# Mutating a minibinder against NusG

The target is NusG, a bacterial transcription termination and antitermination protein.

Target sequence: MSKWYAVCTLPGREEKVGLELQNRINSKSMQDVITNVFIPTEEVMEIRRGEKRIVKRNLFPGYILVKMKWSEEGRLLIKETSGTIKFAGSNNEPAPLEDDEVEKILQVVEKRREKPQSKSVFEKGERVKIIEGPFVSLEGIVGELNPEKGKLQVMISIFGRETPVELECWQVESI

Starting design, 64 residues: SRYNSPGYTIFMILADVMRRFYEEKIRELEEKGASEEEIERLRREMERVMRSMKRNYEWYLRNQ

Folding the sequences together gives this model.
């Protein structure tokens, strides 16, 4: 019976290890034993040298989730994959995750995709246009930034008054 | 803050998984009358695992 397990890796190496693991599963025809490899990530919008780009950030550094039927063949395949350290759990027995625990992880990842995060995408003084919300189509000037929470203050004109409005970074675009 | 992030939520889920796993193993050892040394060894192993998970979460915070 297949269960979910966490496999330890060095932080930052998860995607590379996951690809190598998938390659080994395929080459040894072990898809029936190890059925899923999952790495919780989010996409973050960054500006680098004036260019917007999408960067993947790992939400669970140092771990890969695998769904597998527990067997010596599967354990050895994972252990021998470059960059894996060990299964999470005791030396004698890995700790399985229950279905509801994995579902909670999947829901966290899914929620993040619905509300993309932005990391230092805008600069103070930059002109922006609001593309969602009650202020859509209005233009303004970026004031204070809160990159940690993905928010920014935009100074817009409402009824002839300059008004600071706090927005999410995905609600605006550069002009 | 750092306690409301998706990374923290996932870290707490795995921490709960590991805590439950080790507490069950310790309980089984106690029911079998295992030595205090054997039980303490398992507790130290749990502590090492928890520290490793915390270290990985701290890496996440630095790389936000």
């Amino acid at each position: 019976m297949s269960k979910w397990y966490a496999v330890c890796t060095l932080p930052g190496r998860e995607e590379k290890v996951g690809l190598e693991l998938q390659n080994r599963i395929n080459s040894k025809s072990m898809q029936d034993v190890i059925t899923n490899v999952f790495i919780p990530t989010e996409e973050v919008m960054e500006i680098r040298r004036g260019e917007k780009r999408i960067v993947k950030r790992n939400l669970f550094p140092g771990y890969i989730l695998v769904k597998m039927k527990w067997s010596e063949e599967g354990r050895l395949l994972i252990k021998e994959t470059s960059g894996t350290i060990k299964f999470a759990g005791s030396n004698n027995e890995p700790a399985p995750l229950e279905d509801d625990e994995v579902e909670k992880i999947l829901q966290v990842v899914e929620k993040r995709r619905e509300k993309p995060q932005s990391k230092s995408v805008f600069e103070k003084g930059e002109r922006v246009k609001i593309i969602e919300g009650p202020f859509v189509s209005l233009e303004g000037i970026v004031g204070e930034l809160n990159p940690e929470k993905g928010k920014l203050q935009v100074m817009i004109s409402i009824f002839g008054r300059e008004t600071p409005v706090e927005l999410e970074c995905w609600q605006v675009e550069s002009i | 803050s750092r306690y409301n992030s998706p990374g923290y939520t996932i870290f707490m889920i795995l921490a709960d998984v590991m805590r439950r796993f080790y507490e069950e193993k310790i309980r089984e050892l106690e029911e079998k009358g295992a030595s205090e040394e054997e039980i303490e060894r398992l507790r130290r192993e749990m502590e090492r695992v928890m520290r490793s998970m915390k270290r990985n979460y701290e890496w996440y915070l630095r790389n936000q």

All structures and binding effects here are computed, not measured.

The binder lays two helices against NusG. On the first, Ile10, Ile13, Leu14 and Val17 cover a greasy patch around target Phe60, Leu97 and Ile105, while Phe21 rests on the target's Gly89–Ala95 loop. Binder Arg20 and Lys25 form salt bridges with target Glu101 and Glu93, respectively. The second helix passes target Pro61 and Tyr63.

## Pro6Ile, Gly7Trp, Asn56Tyr

Isoleucine in place of Pro6, tryptophan in place of Gly7 and tyrosine in place of Asn56 give a predicted affinity loss. Trp7 reaches target Pro61, and position 56 moves its hydrogen bond from that residue's backbone to Gly62's. The added bulk may explain why the pose shifts and binder Met53 leaves target Tyr63. The start remains the running best, and mutations carry forward only from designs that beat it.

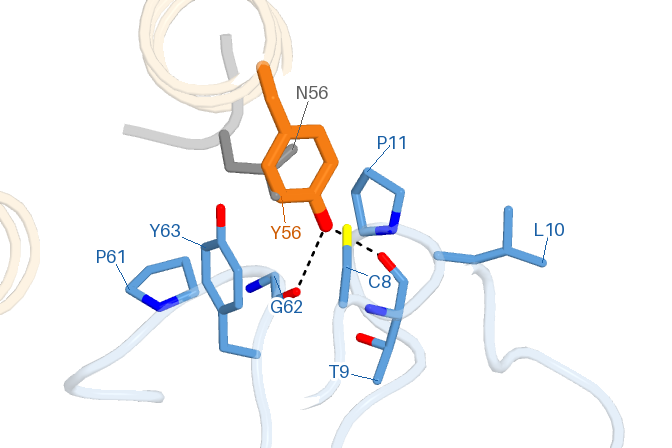
Asn56Tyr near target Pro11, Pro61 and Gly62, with the old side chain gray, the new orange and target residues blue. Here and below, any dashes link polar atoms that lie close in one sampled model; the discussion ignores those that don't recur across predictions.

## Ser1Arg, Ile10Arg, Lys25Tyr

With arginine in place of both Ser1 and Ile10, and tyrosine in place of Lys25, predicted affinity falls sharply. No reliable pose emerges. Arg10 probably pushes charge into the greasy patch, and Tyr25 cannot keep the salt bridge to target Glu93.

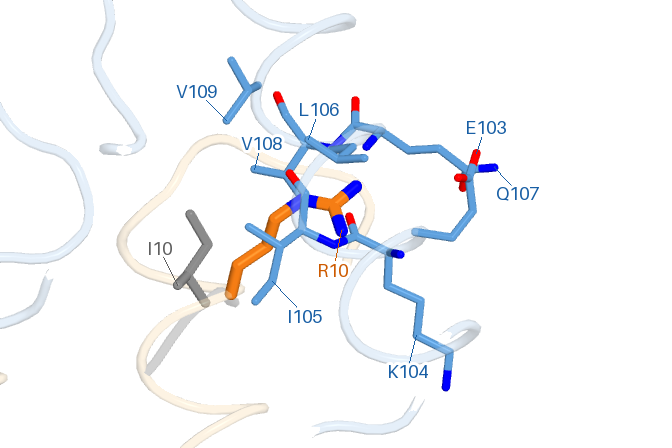
Ile10Arg on the earlier pose, near target Ile105 and Val108.

## Leu14Asn, Met18Ile, Phe21Ile

Following mutation to asparagine in place of Leu14 and isoleucine in place of Met18 and Phe21, the binder is predicted to bind far more weakly. Its placement is uncertain, but polar asparagine likely suits target Phe60 and Leu97 poorly, and Ile21 offers the target loop no flat ring.

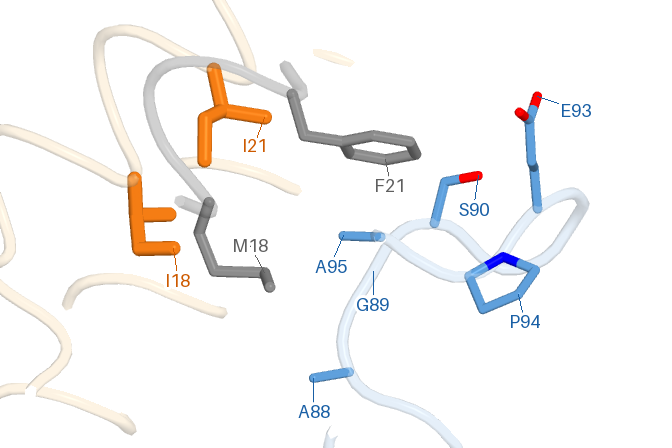
Phe21Ile and Met18Ile on the earlier pose, near target Ala88, Pro94 and Ala95.

## Met53Leu, Tyr57Phe

For leucine in place of Met53 and phenylalanine in place of Tyr57, the computed result is rough parity with the running best. Leu53 keeps target Tyr63 and adds Phe60, while Phe57 finds target Cys169 and Trp170. Repulsion may offset this packing, since binder Glu58 now approaches target Glu168.

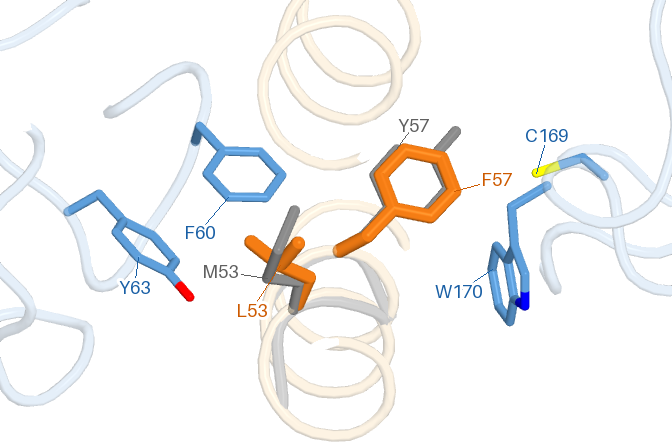
Met53Leu and Tyr57Phe in the new pose, with target Phe60, Tyr63, Cys169 and Trp170.

## Pro6Leu, Leu14Ile

In predicted binding, leucine in place of Pro6 with isoleucine in place of Leu14 is a step backward. Ile14 adds target Ile105, but position 6 loses target Leu59 and binder Ile13 leaves target Glu101. Shape seems to matter as well as greasiness.

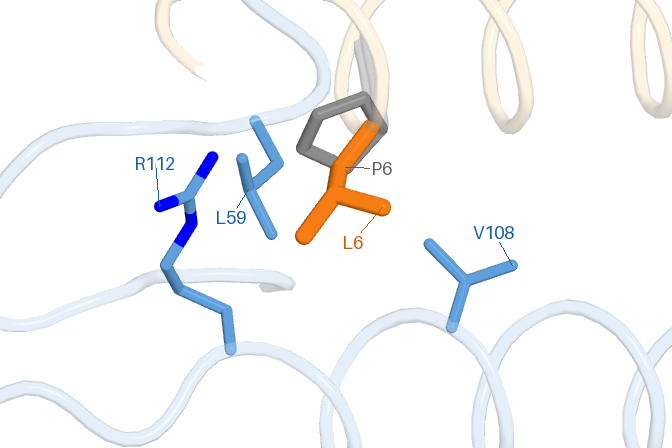
Pro6Leu beside target Leu59, Val108 and Arg112.

## Ile10His, Arg20Ile

Histidine in place of Ile10 and isoleucine in place of Arg20 bring a large predicted affinity loss, with no dependable pose. The pair plausibly mismatches both sites, offering a polar ring to the greasy patch and a hydrocarbon to target Glu101.

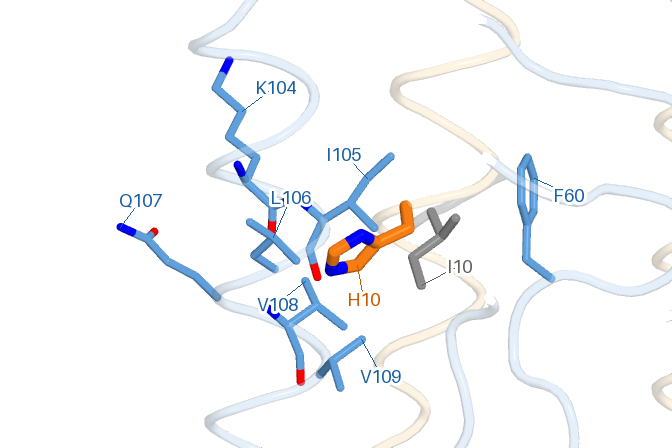
Ile10His on the earlier pose, near target Phe60, Ile105 and Val108.

## Ile10Val, Phe11Val

With valine in place of both Ile10 and Phe11, modelled affinity falls. The shorter Val10 no longer reaches target Val108, and binder Thr9 loses it too. Position 11 only grazes target Phe60 either way, so thinner packing around position 10 is a plausible cause.

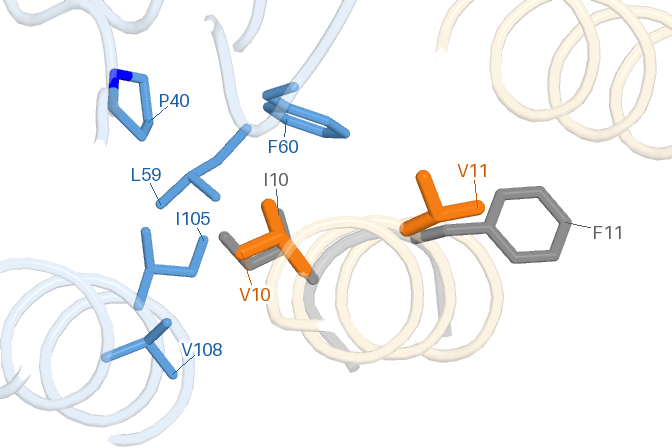
Ile10Val and Phe11Val with target Phe60, Ile105 and Val108.

## Phe11Val, Leu14Glu, Trp59Tyr

Given valine in place of Phe11, glutamate in place of Leu14 and tyrosine in place of Trp59, the binder is expected to bind much more weakly. The pose is unresolved, but burying Glu14's charge against target Phe60 and Leu97 would likely be costly.

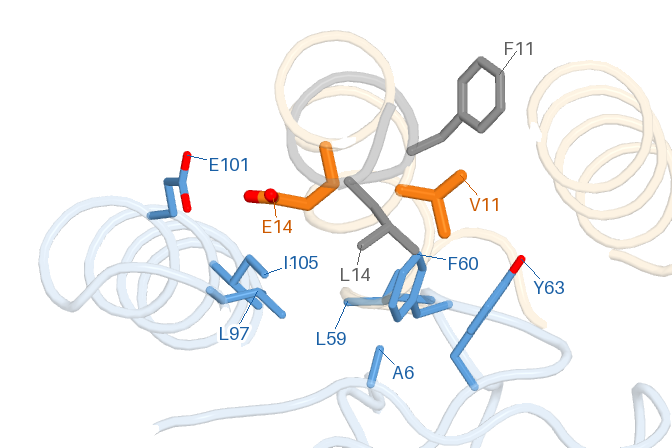
Leu14Glu and Phe11Val on the earlier pose, near target Phe60 and Leu97.

## Arg2Ser, Asn56Gly, Tyr60Phe

For serine in place of Arg2, glycine in place of Asn56 and phenylalanine in place of Tyr60, predicted binding about matches the running best. The binder sits differently: position 56 loses its hydrogen bond to target Pro61, and the ring at 60 moves to target Lys104, Ile105 and Val108. New packing may balance what is lost.

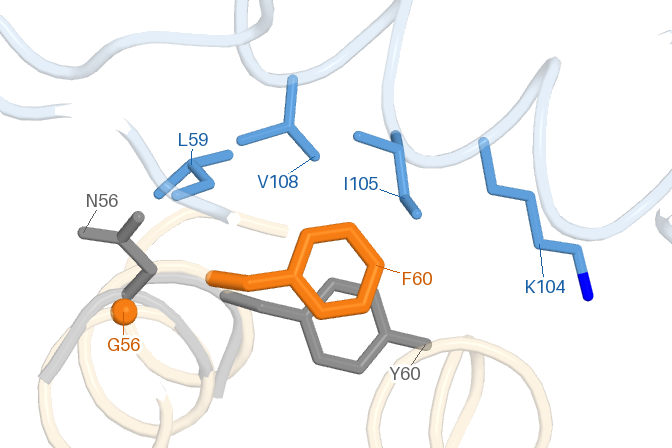
Tyr60Phe and Asn56Gly in the new pose, with target Leu59, Lys104, Ile105 and Val108.

## Phe21Tyr, Tyr22Phe, Asn56Ala

Tyrosine in place of Phe21, phenylalanine in place of Tyr22 and alanine in place of Asn56 are a predicted improvement in binding. Tyr21 keeps a ring on the target loop and adds hydrogen bonds to Ser90 and the Glu93 backbone. Phe22 still packs there, without the old hydrogen bond to target Gly89.

As the pose shifts, position 56 trades target Pro61 for Phe60 and Tyr63, rings that may suit alanine's small methyl group. Binder Ser52 also gains a hydrogen bond to target Tyr63. No mutation can claim sole credit, and all three carry forward as the running best.

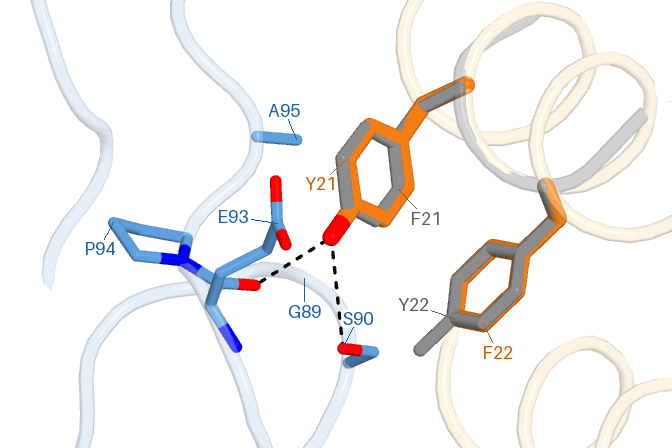
Phe21Tyr and Tyr22Phe in the new pose, with target Gly89, Ser90 and Glu93.

## Arg20Met, Glu45Lys

Methionine in place of Arg20 and lysine in place of Glu45 give a steep predicted affinity loss and no trustworthy pose. Methionine cannot form the salt bridge to target Glu101, and lysine may disrupt Glu45's former contacts with target Ser90 and Asn91.

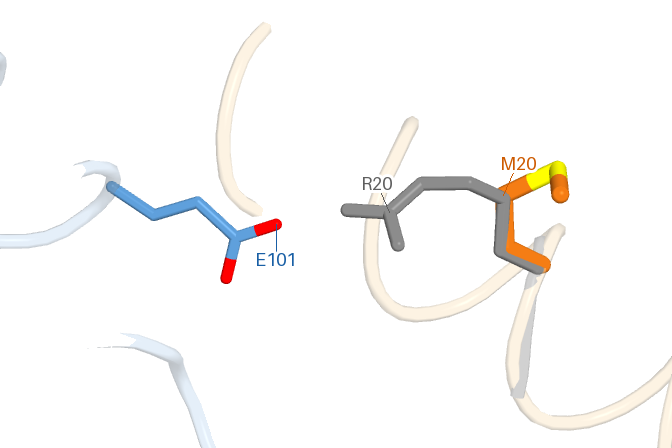
Arg20Met on the earlier pose, beside target Glu101.

## Tyr21Glu, Leu61Phe

With glutamate in place of Tyr21 and phenylalanine in place of Leu61, computed affinity drops steeply, and the binder cannot be placed reliably. Leu61 hardly meets the target, so suspicion falls on removing the ring that covers the target loop and bringing negative charge near its Glu93.

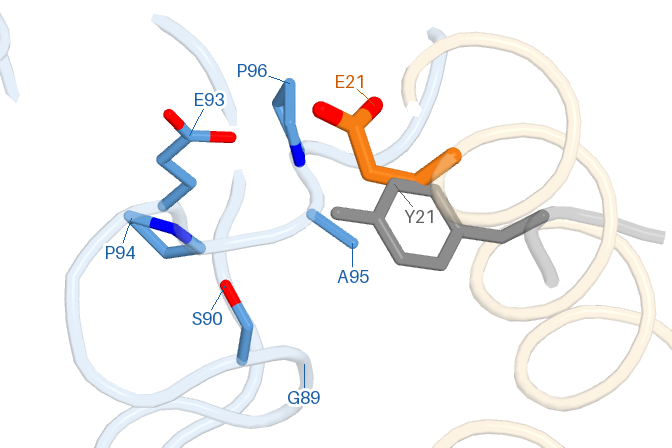
Tyr21Glu with target Ser90, Glu93 and Pro94.

## Pro6Asn, Met12Phe

Following mutation to asparagine in place of Pro6 and phenylalanine in place of Met12, predicted binding is far weaker. Position 6 leaves target Leu59 and Arg112 to hydrogen-bond with Lys111, while position 12 stays off the interface. The shifted pose breaks binder Ser52's bond to target Tyr63 and parts Ala56 from target Phe60. Proline may help seat the first helix.

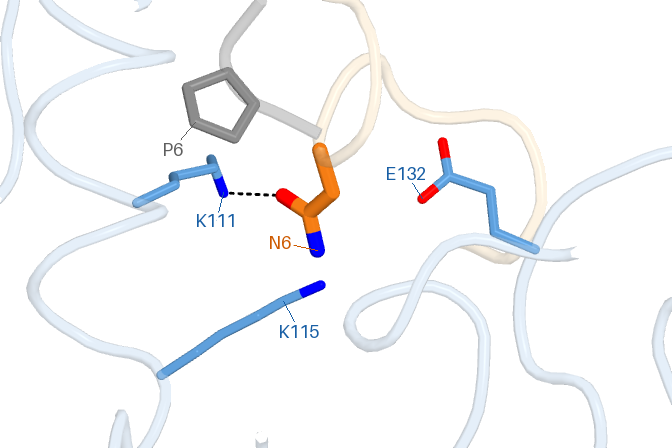
Pro6Asn in the new pose, with target Lys111, Lys115 and Glu132.

## Met53Leu, Trp59Leu

For leucine in place of both Met53 and Trp59, the predicted result is a binding gain over the running best. Leu53 keeps target Phe60 and Tyr63, while binder Leu59 keeps target Pro61 and adds Pro11. The pose shifts, and Glu45 replaces Tyr21 as the hydrogen-bond partner of target Ser90.

Compact leucines may fit more snugly, though the contacts alone do not settle why. Leu53 appeared earlier without a gain, but in a different setting. Both mutations join the running best.

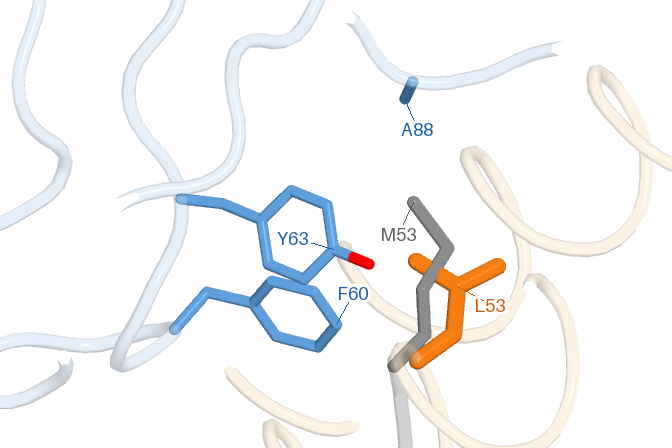
Met53Leu with target Phe60, Tyr63 and Ala88.

## Arg20Tyr, Ala56Val, Gln64Glu

In modelled binding, tyrosine in place of Arg20, valine in place of Ala56 and glutamate in place of Gln64 are a long step backward. There is no convincing pose. Tyr20 lacks the charge to pair with target Glu101, and branched Val56 may crowd target Phe60 and Tyr63.

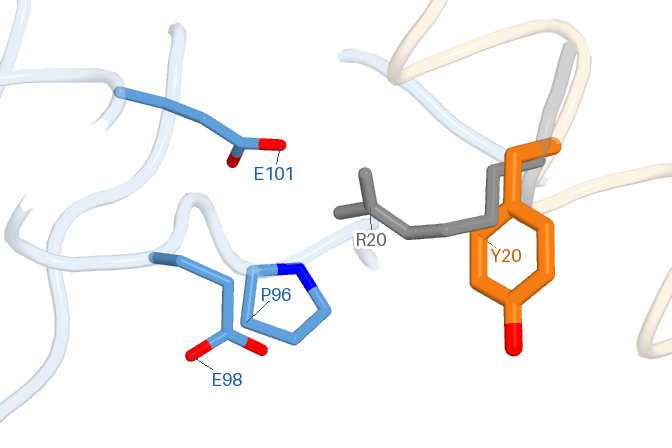
Arg20Tyr on the earlier pose, near target Pro96, Glu98 and Glu101.

## Gly7Met, Ile13Ser, Arg20Tyr

Methionine in place of Gly7, serine in place of Ile13 and tyrosine in place of Arg20 produce a large predicted affinity loss, leaving the pose in doubt. The salt bridge is again forfeited, and small, polar serine probably cannot replace isoleucine against target Lys104 and Ile105.

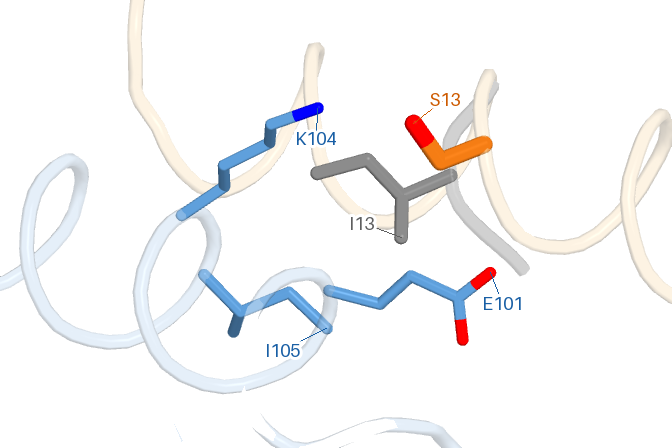
Ile13Ser on the earlier pose, near target Glu101, Lys104 and Ile105.

## Lys25Tyr, Tyr60Lys, Gln64Arg

With tyrosine in place of Lys25, lysine in place of Tyr60 and arginine in place of Gln64, expected affinity plunges, and no clear pose emerges. Likely costs include the salt bridge to target Glu93, the ring against target Leu59, and new positive charge near target Arg57.

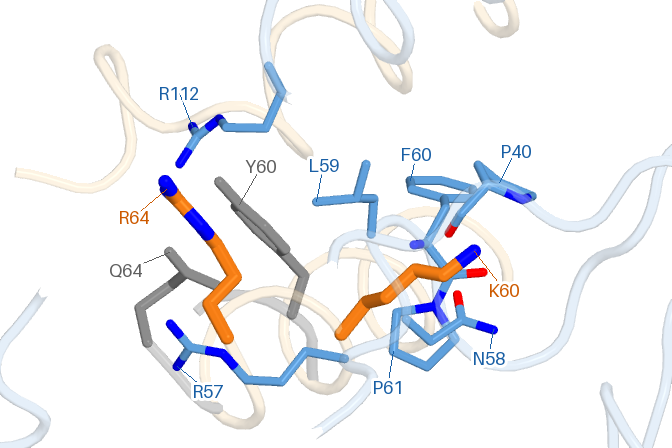
Tyr60Lys and Gln64Arg on the earlier pose, near target Arg57, Leu59 and Arg112.

## What NusG wants from a binder

The overall best design carries Tyr21, Phe22, Leu53, Ala56 and Leu59. It has a confidently modelled interface and is predicted to bind far better than the start.

Final sequence: SRYNSPGYTIFMILADVMRRYFEEKIRELEEKGASEEEIERLRREMERVMRSLKRAYELYLRNQ

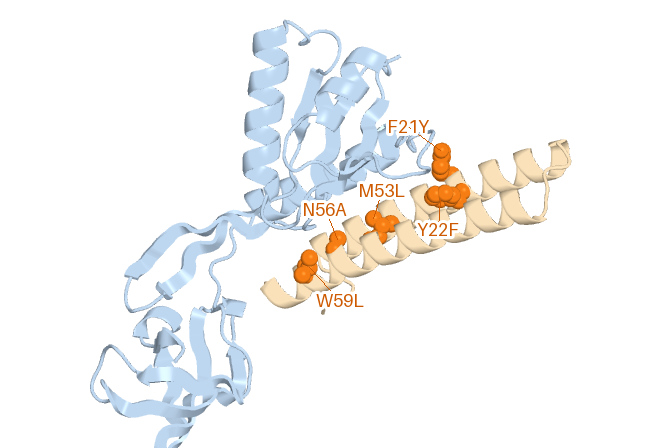
The final complex, with NusG pale blue, the binder pale orange and mutated side chains as orange spheres.

Because the mutations come in groups, lessons about single positions are inferences. The predictions favor well-fitting hydrophobic side chains over target Phe60, Leu97 and Ile105: binder Ile10, Ile13 and Leu14, with Pro6 leading the helix. They favor positive charge at binder positions 20 and 25, facing target Glu101 and Glu93, and rings at 21 and 22 against the target loop, with tyrosine at 21 adding hydrogen bonding.

On the second helix, they favor Leu53 and a small Ala56 against target Phe60 and Tyr63, and leucine at 59 against target Pro11 and Pro61. They argue against polar or charged residues on the greasy patch, removing the ring at 21, and giving up either salt bridge.